# Fitting a nanobody to an ArsR-family regulator

A site that mixes apolar side chains, charged groups and exposed backbone asks a binder to cover greasy surface while compensating any polar groups it strips of water. The site here, built from helices, strands and loops, belongs to an ArsR-family transcriptional regulator from Balneolales.

Target sequence: MAITKAKLFDTSRKRSAELMKALGHPARIAIIELLAERNTCICGDITEELPLAQSTVSQHLKALKNAGIIKGEVDGVRTCYCLNSDGIVELNDLLTPLVKNLKTATQEQCC

Starting nanobody: QVKLQESGGGLVQPGGSLRLSCASSVPVRTILEIGWYRQAPGKQRELVAGIVIGGETNYADSVKGRFTISRDDAKNTVFLQMNSLTTEDTAVYYCNALYLDRGFIIGYWGQGTQVTVSS

Structure prediction before any mutation:
Amino acid sequence: MAITKAKLFDTSRKRSAELMKALGHPARIAIIELLAERNTCICGDITEELPLAQSTVSQHLKALKNAGIIKGEVDGVRTCYCLNSDGIVELNDLLTPLVKNLKTATQEQCC
Amino acid sequence: QVKLQESGGGLVQPGGSLRLSCASSVPVRTILEIGWYRQAPGKQRELVAGIVIGGETNYADSVKGRFTISRDDAKNTVFLQMNSLTTEDTAVYYCNALYLDRGFIIGYWGQGTQVTVSS
């Protein structure tokens, strides 16, 4: 069955919403900003001490990974989370045109 | 390399209040998560309250509505306001920082401050 134009737009809207939902938390924005600023990954031994295993930060890392904004790789007993180039390219490809269109469609007066 | 210094503990009567401070050697806005933990004699250390990078807070059920965690980025300090204290709140209170140190999450502990609630 051929994919209709409307179905293609639905998939793009759904994916854009998923990315925005994953980024729609101040902690997650702060985490990806820190990753970009430090130009590094976040690595941790999730089998180690109680604070990391039960941390809120671990939950946010998992949410970003599930959305594809960061990627996880296992290196022995450690898990490392890095910015995912494929995910960031996708974010840019979906959201940059949306923001551009919104900017050109703004109104000085509603009436 | 993160150094944490707790202060503000002491002796207080039931129903009283104390404010604990955790001073940090690094900007607190860059710490991934800061938690207050407590350990009573003969018990395991337990999480009391946490504040994550970006400002979201969480609390143990036993302290909800009585304790408030906050941070002051200008002072590089995290606070725990403890109200309506009971003898069951008697413990050594520790702050813990989960910090990204050259790509690794490292947990740093302070030395602790004693809180004693006694009539």

All structures and binding outcomes are computational estimates, and none has been measured. Numbering runs sequentially along each chain, without an antibody scheme. Each round makes one change to the incumbent, the best binder so far.

## Round 1: Phe104Ile

The binder is changed by Phe104Ile, with no net effect on predicted binding. In CDR3, phenylalanine rests against target Cys43 and Arg78. Isoleucine keeps only Arg78, while binder Ile105 picks up Cys43, perhaps compensating. Phenylalanine stays.

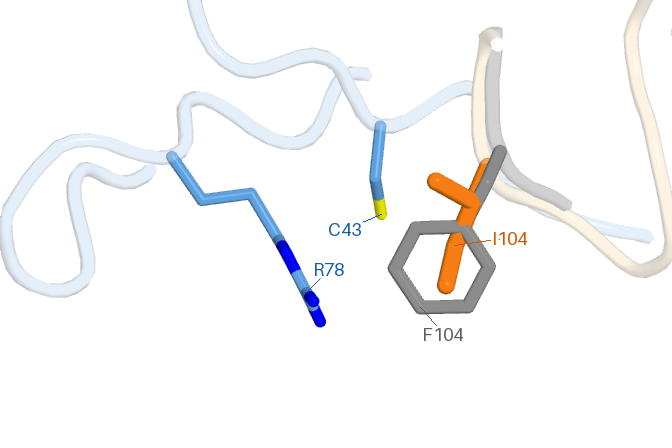
Phe104Ile beside target Cys43 and Arg78, with the old side chain gray, the new one orange and target residues blue. In every panel, a dashed line is a polar contact in that particular model; only those that persist from model to model count as bonds in the text.

## Round 2: Leu98Glu

Put simply, Leu98Glu is predicted to make the binder stick far less tightly. This CDR3 leucine lies against target Pro51 and Leu52, whereas the glutamate variant cannot be placed reliably. Burying a carboxylate against apolar surface is probably too costly, and leucine stays.

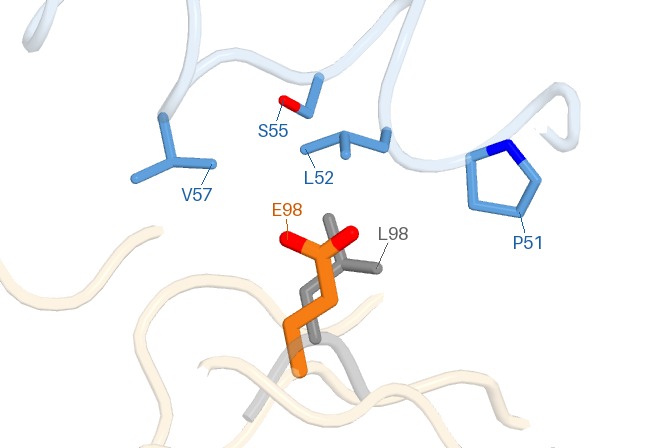
Leu98Glu laid onto the incumbent's pose, near target Pro51 and Leu52.

## Round 3: Ile105Val

Against the incumbent, Ile105Val wins on predicted affinity and is carried forward. The smaller CDR3 residue keeps the main-chain hydrogen bond to target Cys43 and the contact with Leu52, but gives up target Ile42. Binder Leu98 also leaves target Leu52. These losses do not explain the gain, though relief of crowding might.

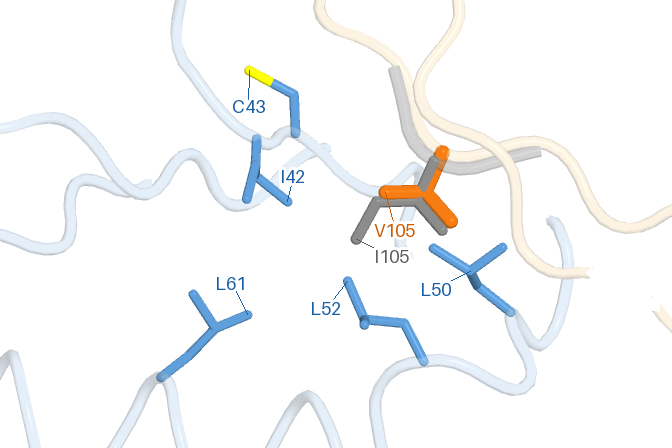
Ile105Val among target Ile42, Cys43 and Leu52.

## Round 4: Asn58Ile

Consider Asn58Ile, which leaves computed binding about the same. This CDR2 position trades a hydrogen bond to target Thr56 for packing against it, and binder Glu33 and Val52 stop packing against target Val57. The bond appears dispensable, but the change is not kept.

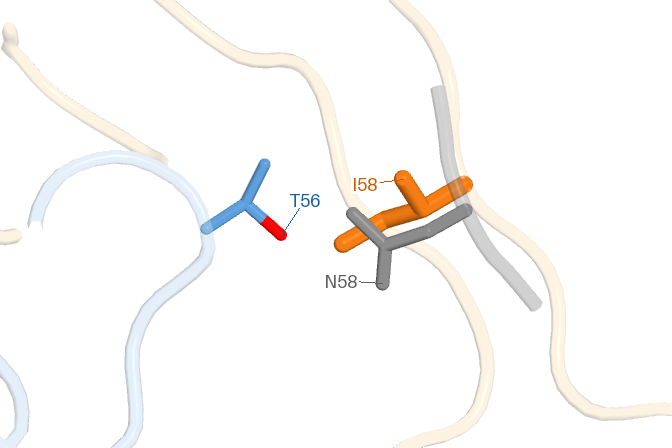
Asn58Ile beside target Thr56.

## Round 5: Val105Tyr

With Val105Tyr in place, predicted engagement is far worse than the incumbent's. Valine touches target Leu52 while its backbone pairs with target Cys43, and no trustworthy pose emerges with tyrosine. A large ring probably cannot fit where the main chains approach so closely. Valine stays.

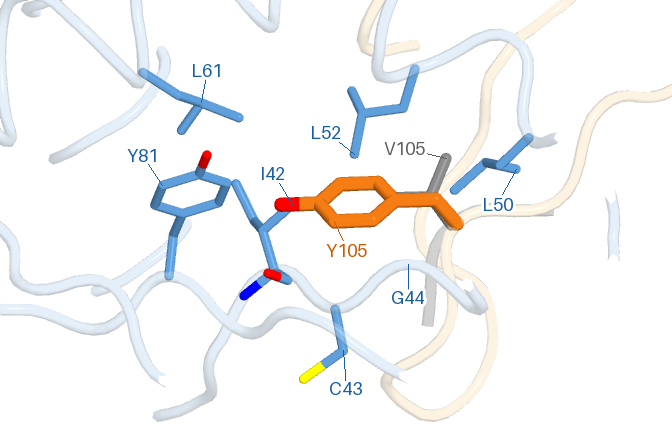
Val105Tyr laid onto the incumbent's pose, among target Ile42, Cys43, Leu52 and Tyr81.

## Round 6: Leu100Glu

Leu100Glu counts as a heavy loser for predicted binding. In CDR3, leucine covers target Leu34 and Ile42 and makes a backbone hydrogen bond to target Arg38. The variant has no dependable pose, suggesting that this apolar patch rejects a carboxylate even with arginine nearby. Leucine stays.

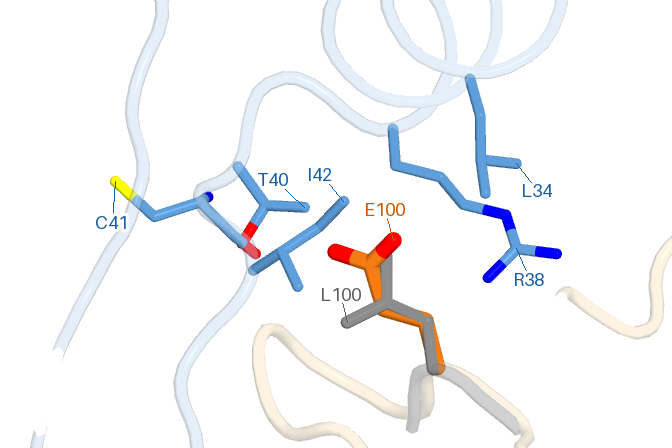
Leu100Glu laid onto the incumbent's pose, near target Leu34, Arg38 and Ile42.

## Round 7: Ile53Tyr

The binder is changed by Ile53Tyr, and what follows is enhanced predicted binding and a new incumbent. In CDR2, isoleucine touches target Ala30, while tyrosine also reaches Leu34, a helical turn away. That wider coverage plausibly supplies the gain.

Other contacts shift as well. Binder Glu56 moves its packing from target His25 to Pro26 and Ala27 and loses its hydrogen bond to His60. Binder Asn58 settles against target Thr56, and binder Leu100 loses its backbone bond to target Arg38.

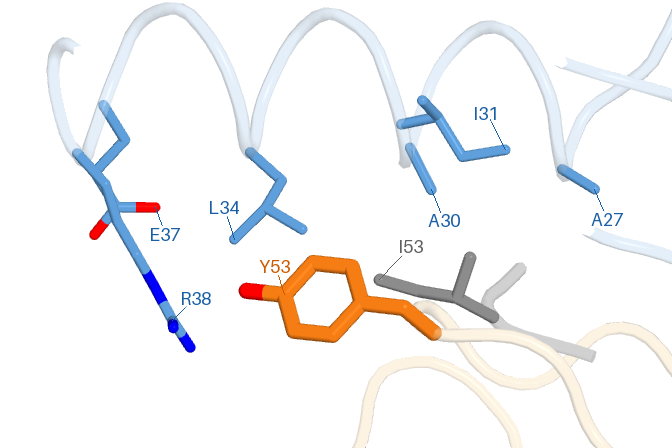
Ile53Tyr beside target Ala30, Leu34, Glu37 and Arg38.

## Round 8: Asn58Tyr

Put simply, Asn58Tyr loosens the binder's predicted hold. Tyrosine still touches target Thr56 but loses the hydrogen bond, and binder Val52 parts from target Val57. Isoleucine incurs these losses without penalty in round 4, so the ring's bulk is the likelier cause. Asparagine stays.

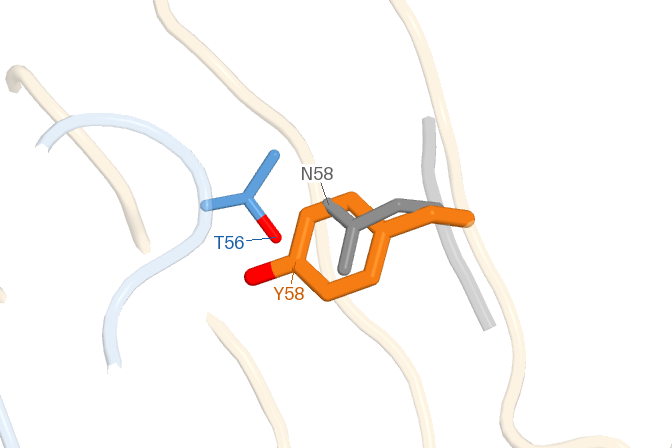
Asn58Tyr beside target Thr56.

## Round 9: Phe104Met

Against the incumbent, Phe104Met ties on computed affinity and is not adopted. Methionine meets target Cys43 and Arg78 just as phenylalanine does. Taken with round 1, this suggests that an apolar side chain serves here without being aromatic.

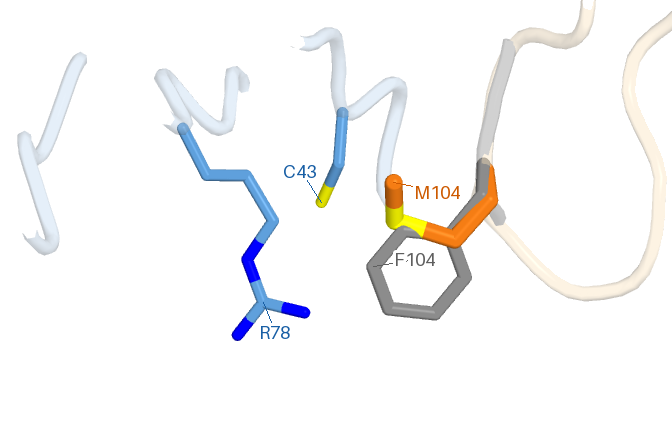
Phe104Met beside target Cys43 and Arg78.

## Round 10: Leu100Phe

Consider Leu100Phe, which worsens modelled binding. The ring retains leucine's contacts with target Leu34 and Ile42 and adds Thr40 and Cys41. The contacts alone do not explain the decline, though a rigid ring may fit awkwardly. Leucine stays.

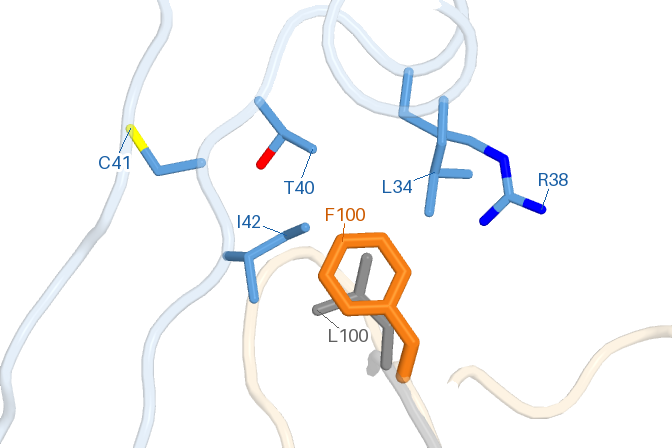
Leu100Phe among target Leu34, Thr40, Cys41 and Ile42.

## Round 11: Leu100Ile

With Leu100Ile in place, the target is expected to be engaged far less well. Isoleucine holds target Ile42 but loses Leu34. The isomers have similar size and hydrophobicity, but isoleucine branches nearer the backbone, so shape appears decisive. The incumbent stands.

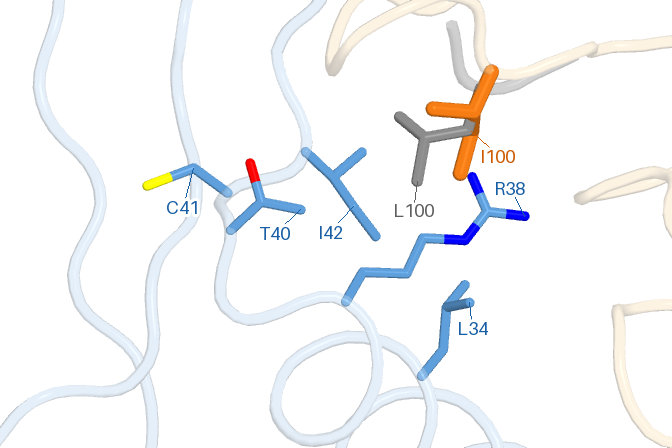
Leu100Ile near target Leu34 and Ile42.

## Round 12: Gly103Ala

Gly103Ala counts as neutral for predicted binding. This CDR3 position keeps its main-chain hydrogen bond with target Cys43, and alanine adds a contact with target Cys41. There seems to be room for a methyl group but little reward, and glycine stays.

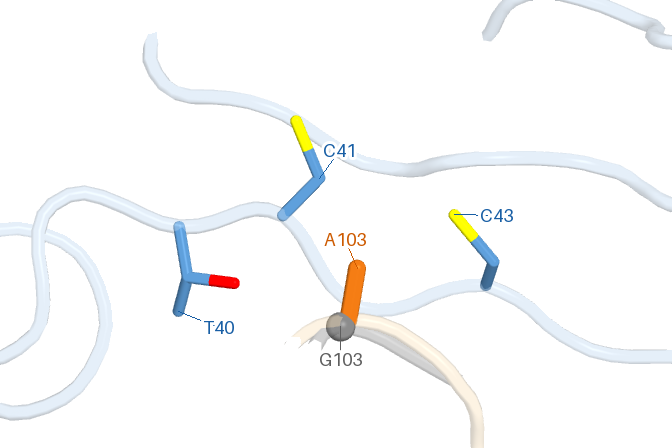
Gly103Ala beside target Thr40, Cys41 and Cys43.

## Round 13: Tyr53Gly

The binder is changed by Tyr53Gly, and predicted binding is severely impaired. The side chain covering target Ala30 and Leu34 disappears, and the variant's placement becomes uncertain. Lost packing and a more flexible CDR2 could both contribute. Tyrosine stays.

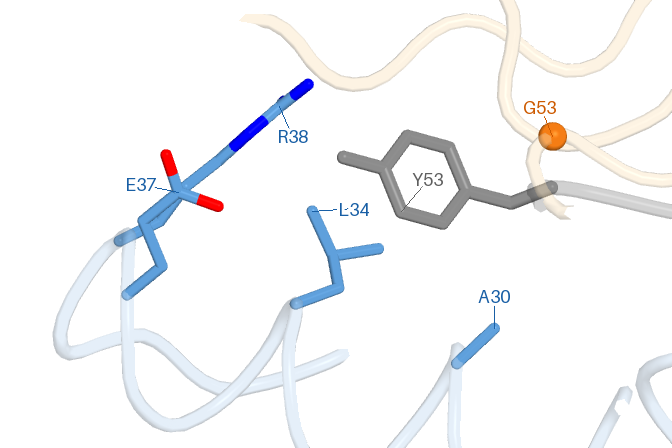
Tyr53Gly laid onto the incumbent's pose, near target Ala30 and Leu34.

## Round 14: Val52Ile

Put simply, Val52Ile is predicted to leave the binder sticking much as before. In CDR2, valine touches target Ala27, Thr56 and Val57. Isoleucine drops Val57, and binder Asn58 loses its hydrogen bond to target Thr56, which again seems expendable. Valine stays.

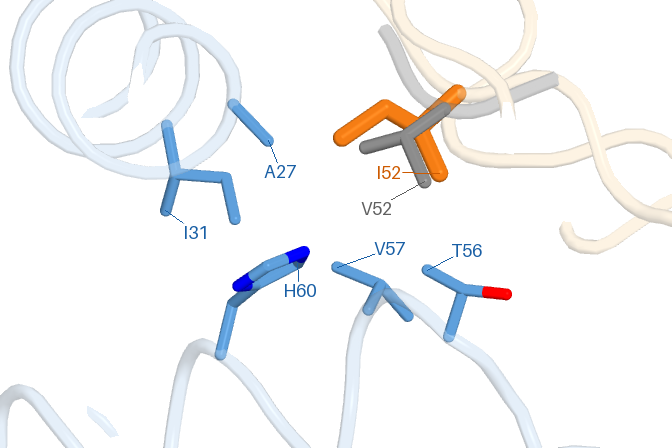
Val52Ile among target Ala27, Thr56 and Val57.

## Round 15: Asn58Thr

Against the incumbent, Asn58Thr ties on predicted affinity and is set aside. Threonine keeps contact with target Thr56 without the hydrogen bond. Like isoleucine at this position, it suggests that modest size matters more than polarity.

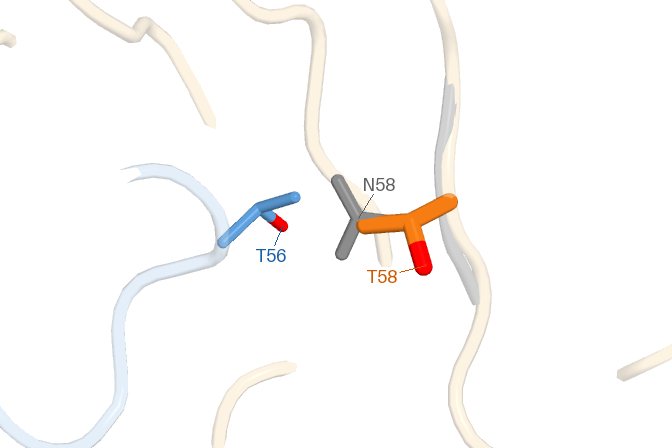
Asn58Thr beside target Thr56.

## Round 16: Asn96Ser

Consider Asn96Ser, which improves predicted binding and joins the incumbent. At the base of CDR3, asparagine only grazes target Pro51, and serine only brushes target Leu50. Binder Leu98 switches from target Pro51 to Leu50, while binder Glu33 loses a hydrogen bond to target Thr56. The benefit may be indirect, with the smaller residue letting CDR3 seat better against this target loop.

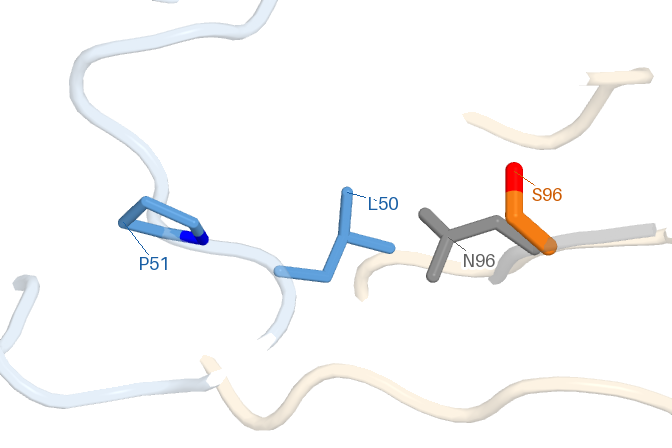
Asn96Ser near target Leu50 and Pro51.

## Round 17: Val52Ile

With Val52Ile in place, now alongside binder Ser96, modelled engagement is about as good as the incumbent's. Isoleucine adds target Ala27 to valine's current partners, Thr56 and Val57. Binder Glu33 regains its bond to target Thr56, and binder Thr30 and Gly103 form backbone hydrogen bonds to target Arg38 and Thr40, respectively. The added contacts bring no evident advantage, and valine stays.

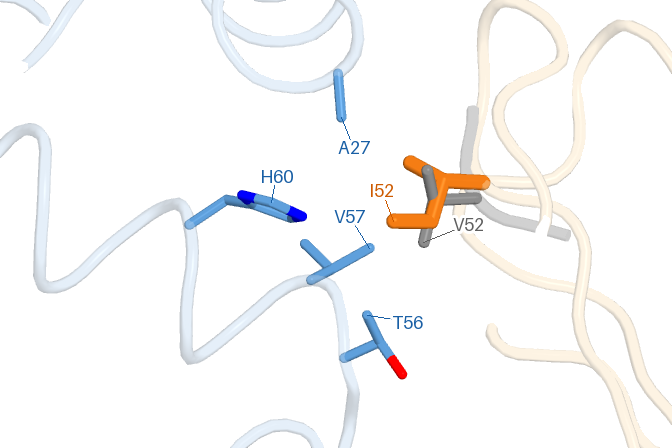
Val52Ile among target Ala27, Thr56, Val57 and His60.

## What the site favors

The best design is Ile53Tyr/Asn96Ser/Ile105Val. It is predicted to bind far better than the starting nanobody, and its interface is modelled with confidence.

Final sequence: QVKLQESGGGLVQPGGSLRLSCASSVPVRTILEIGWYRQAPGKQRELVAGIVYGGETNYADSVKGRFTISRDDAKNTVFLQMNSLTTEDTAVYYCSALYLDRGFVIGYWGQGTQVTVSS

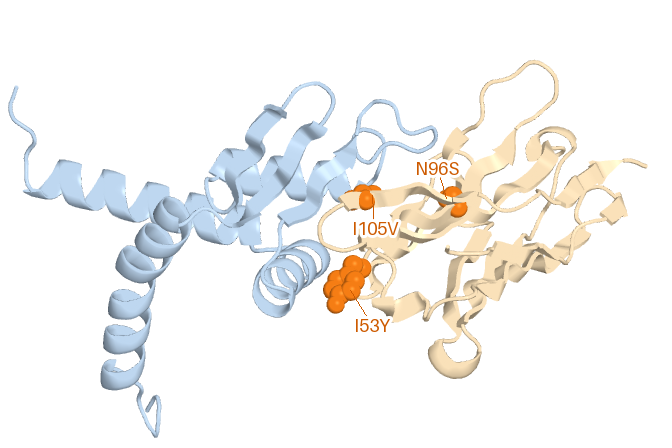
The final complex, with the target pale blue, the binder pale orange and the Ile53Tyr/Asn96Ser/Ile105Val side chains as orange spheres.

The predictions favor closely fitted apolar side chains at binder positions 98, 100 and 105. Leucine at 98 suits target Leu50 and Leu52, and leucine at 100 spans target Leu34 and Ile42. Compact valine is preferred at 105, where the backbone joins that of binder Gly103 in pairing with target Cys43. Tyrosine at binder position 53 covers the target helix at Ala30 and Leu34, and serine is favored over asparagine at binder position 96.

Binder positions 52, 58, 103 and 104 tolerate modest substitutions without predicted gain. The predictions disfavor glutamate at 98 or 100, aromatic bulk at 58, 100 or 105, isoleucine at 100, and removal of the side chain at 53. At this site, the shape of a side chain appears to matter more than how many neighbors it touches.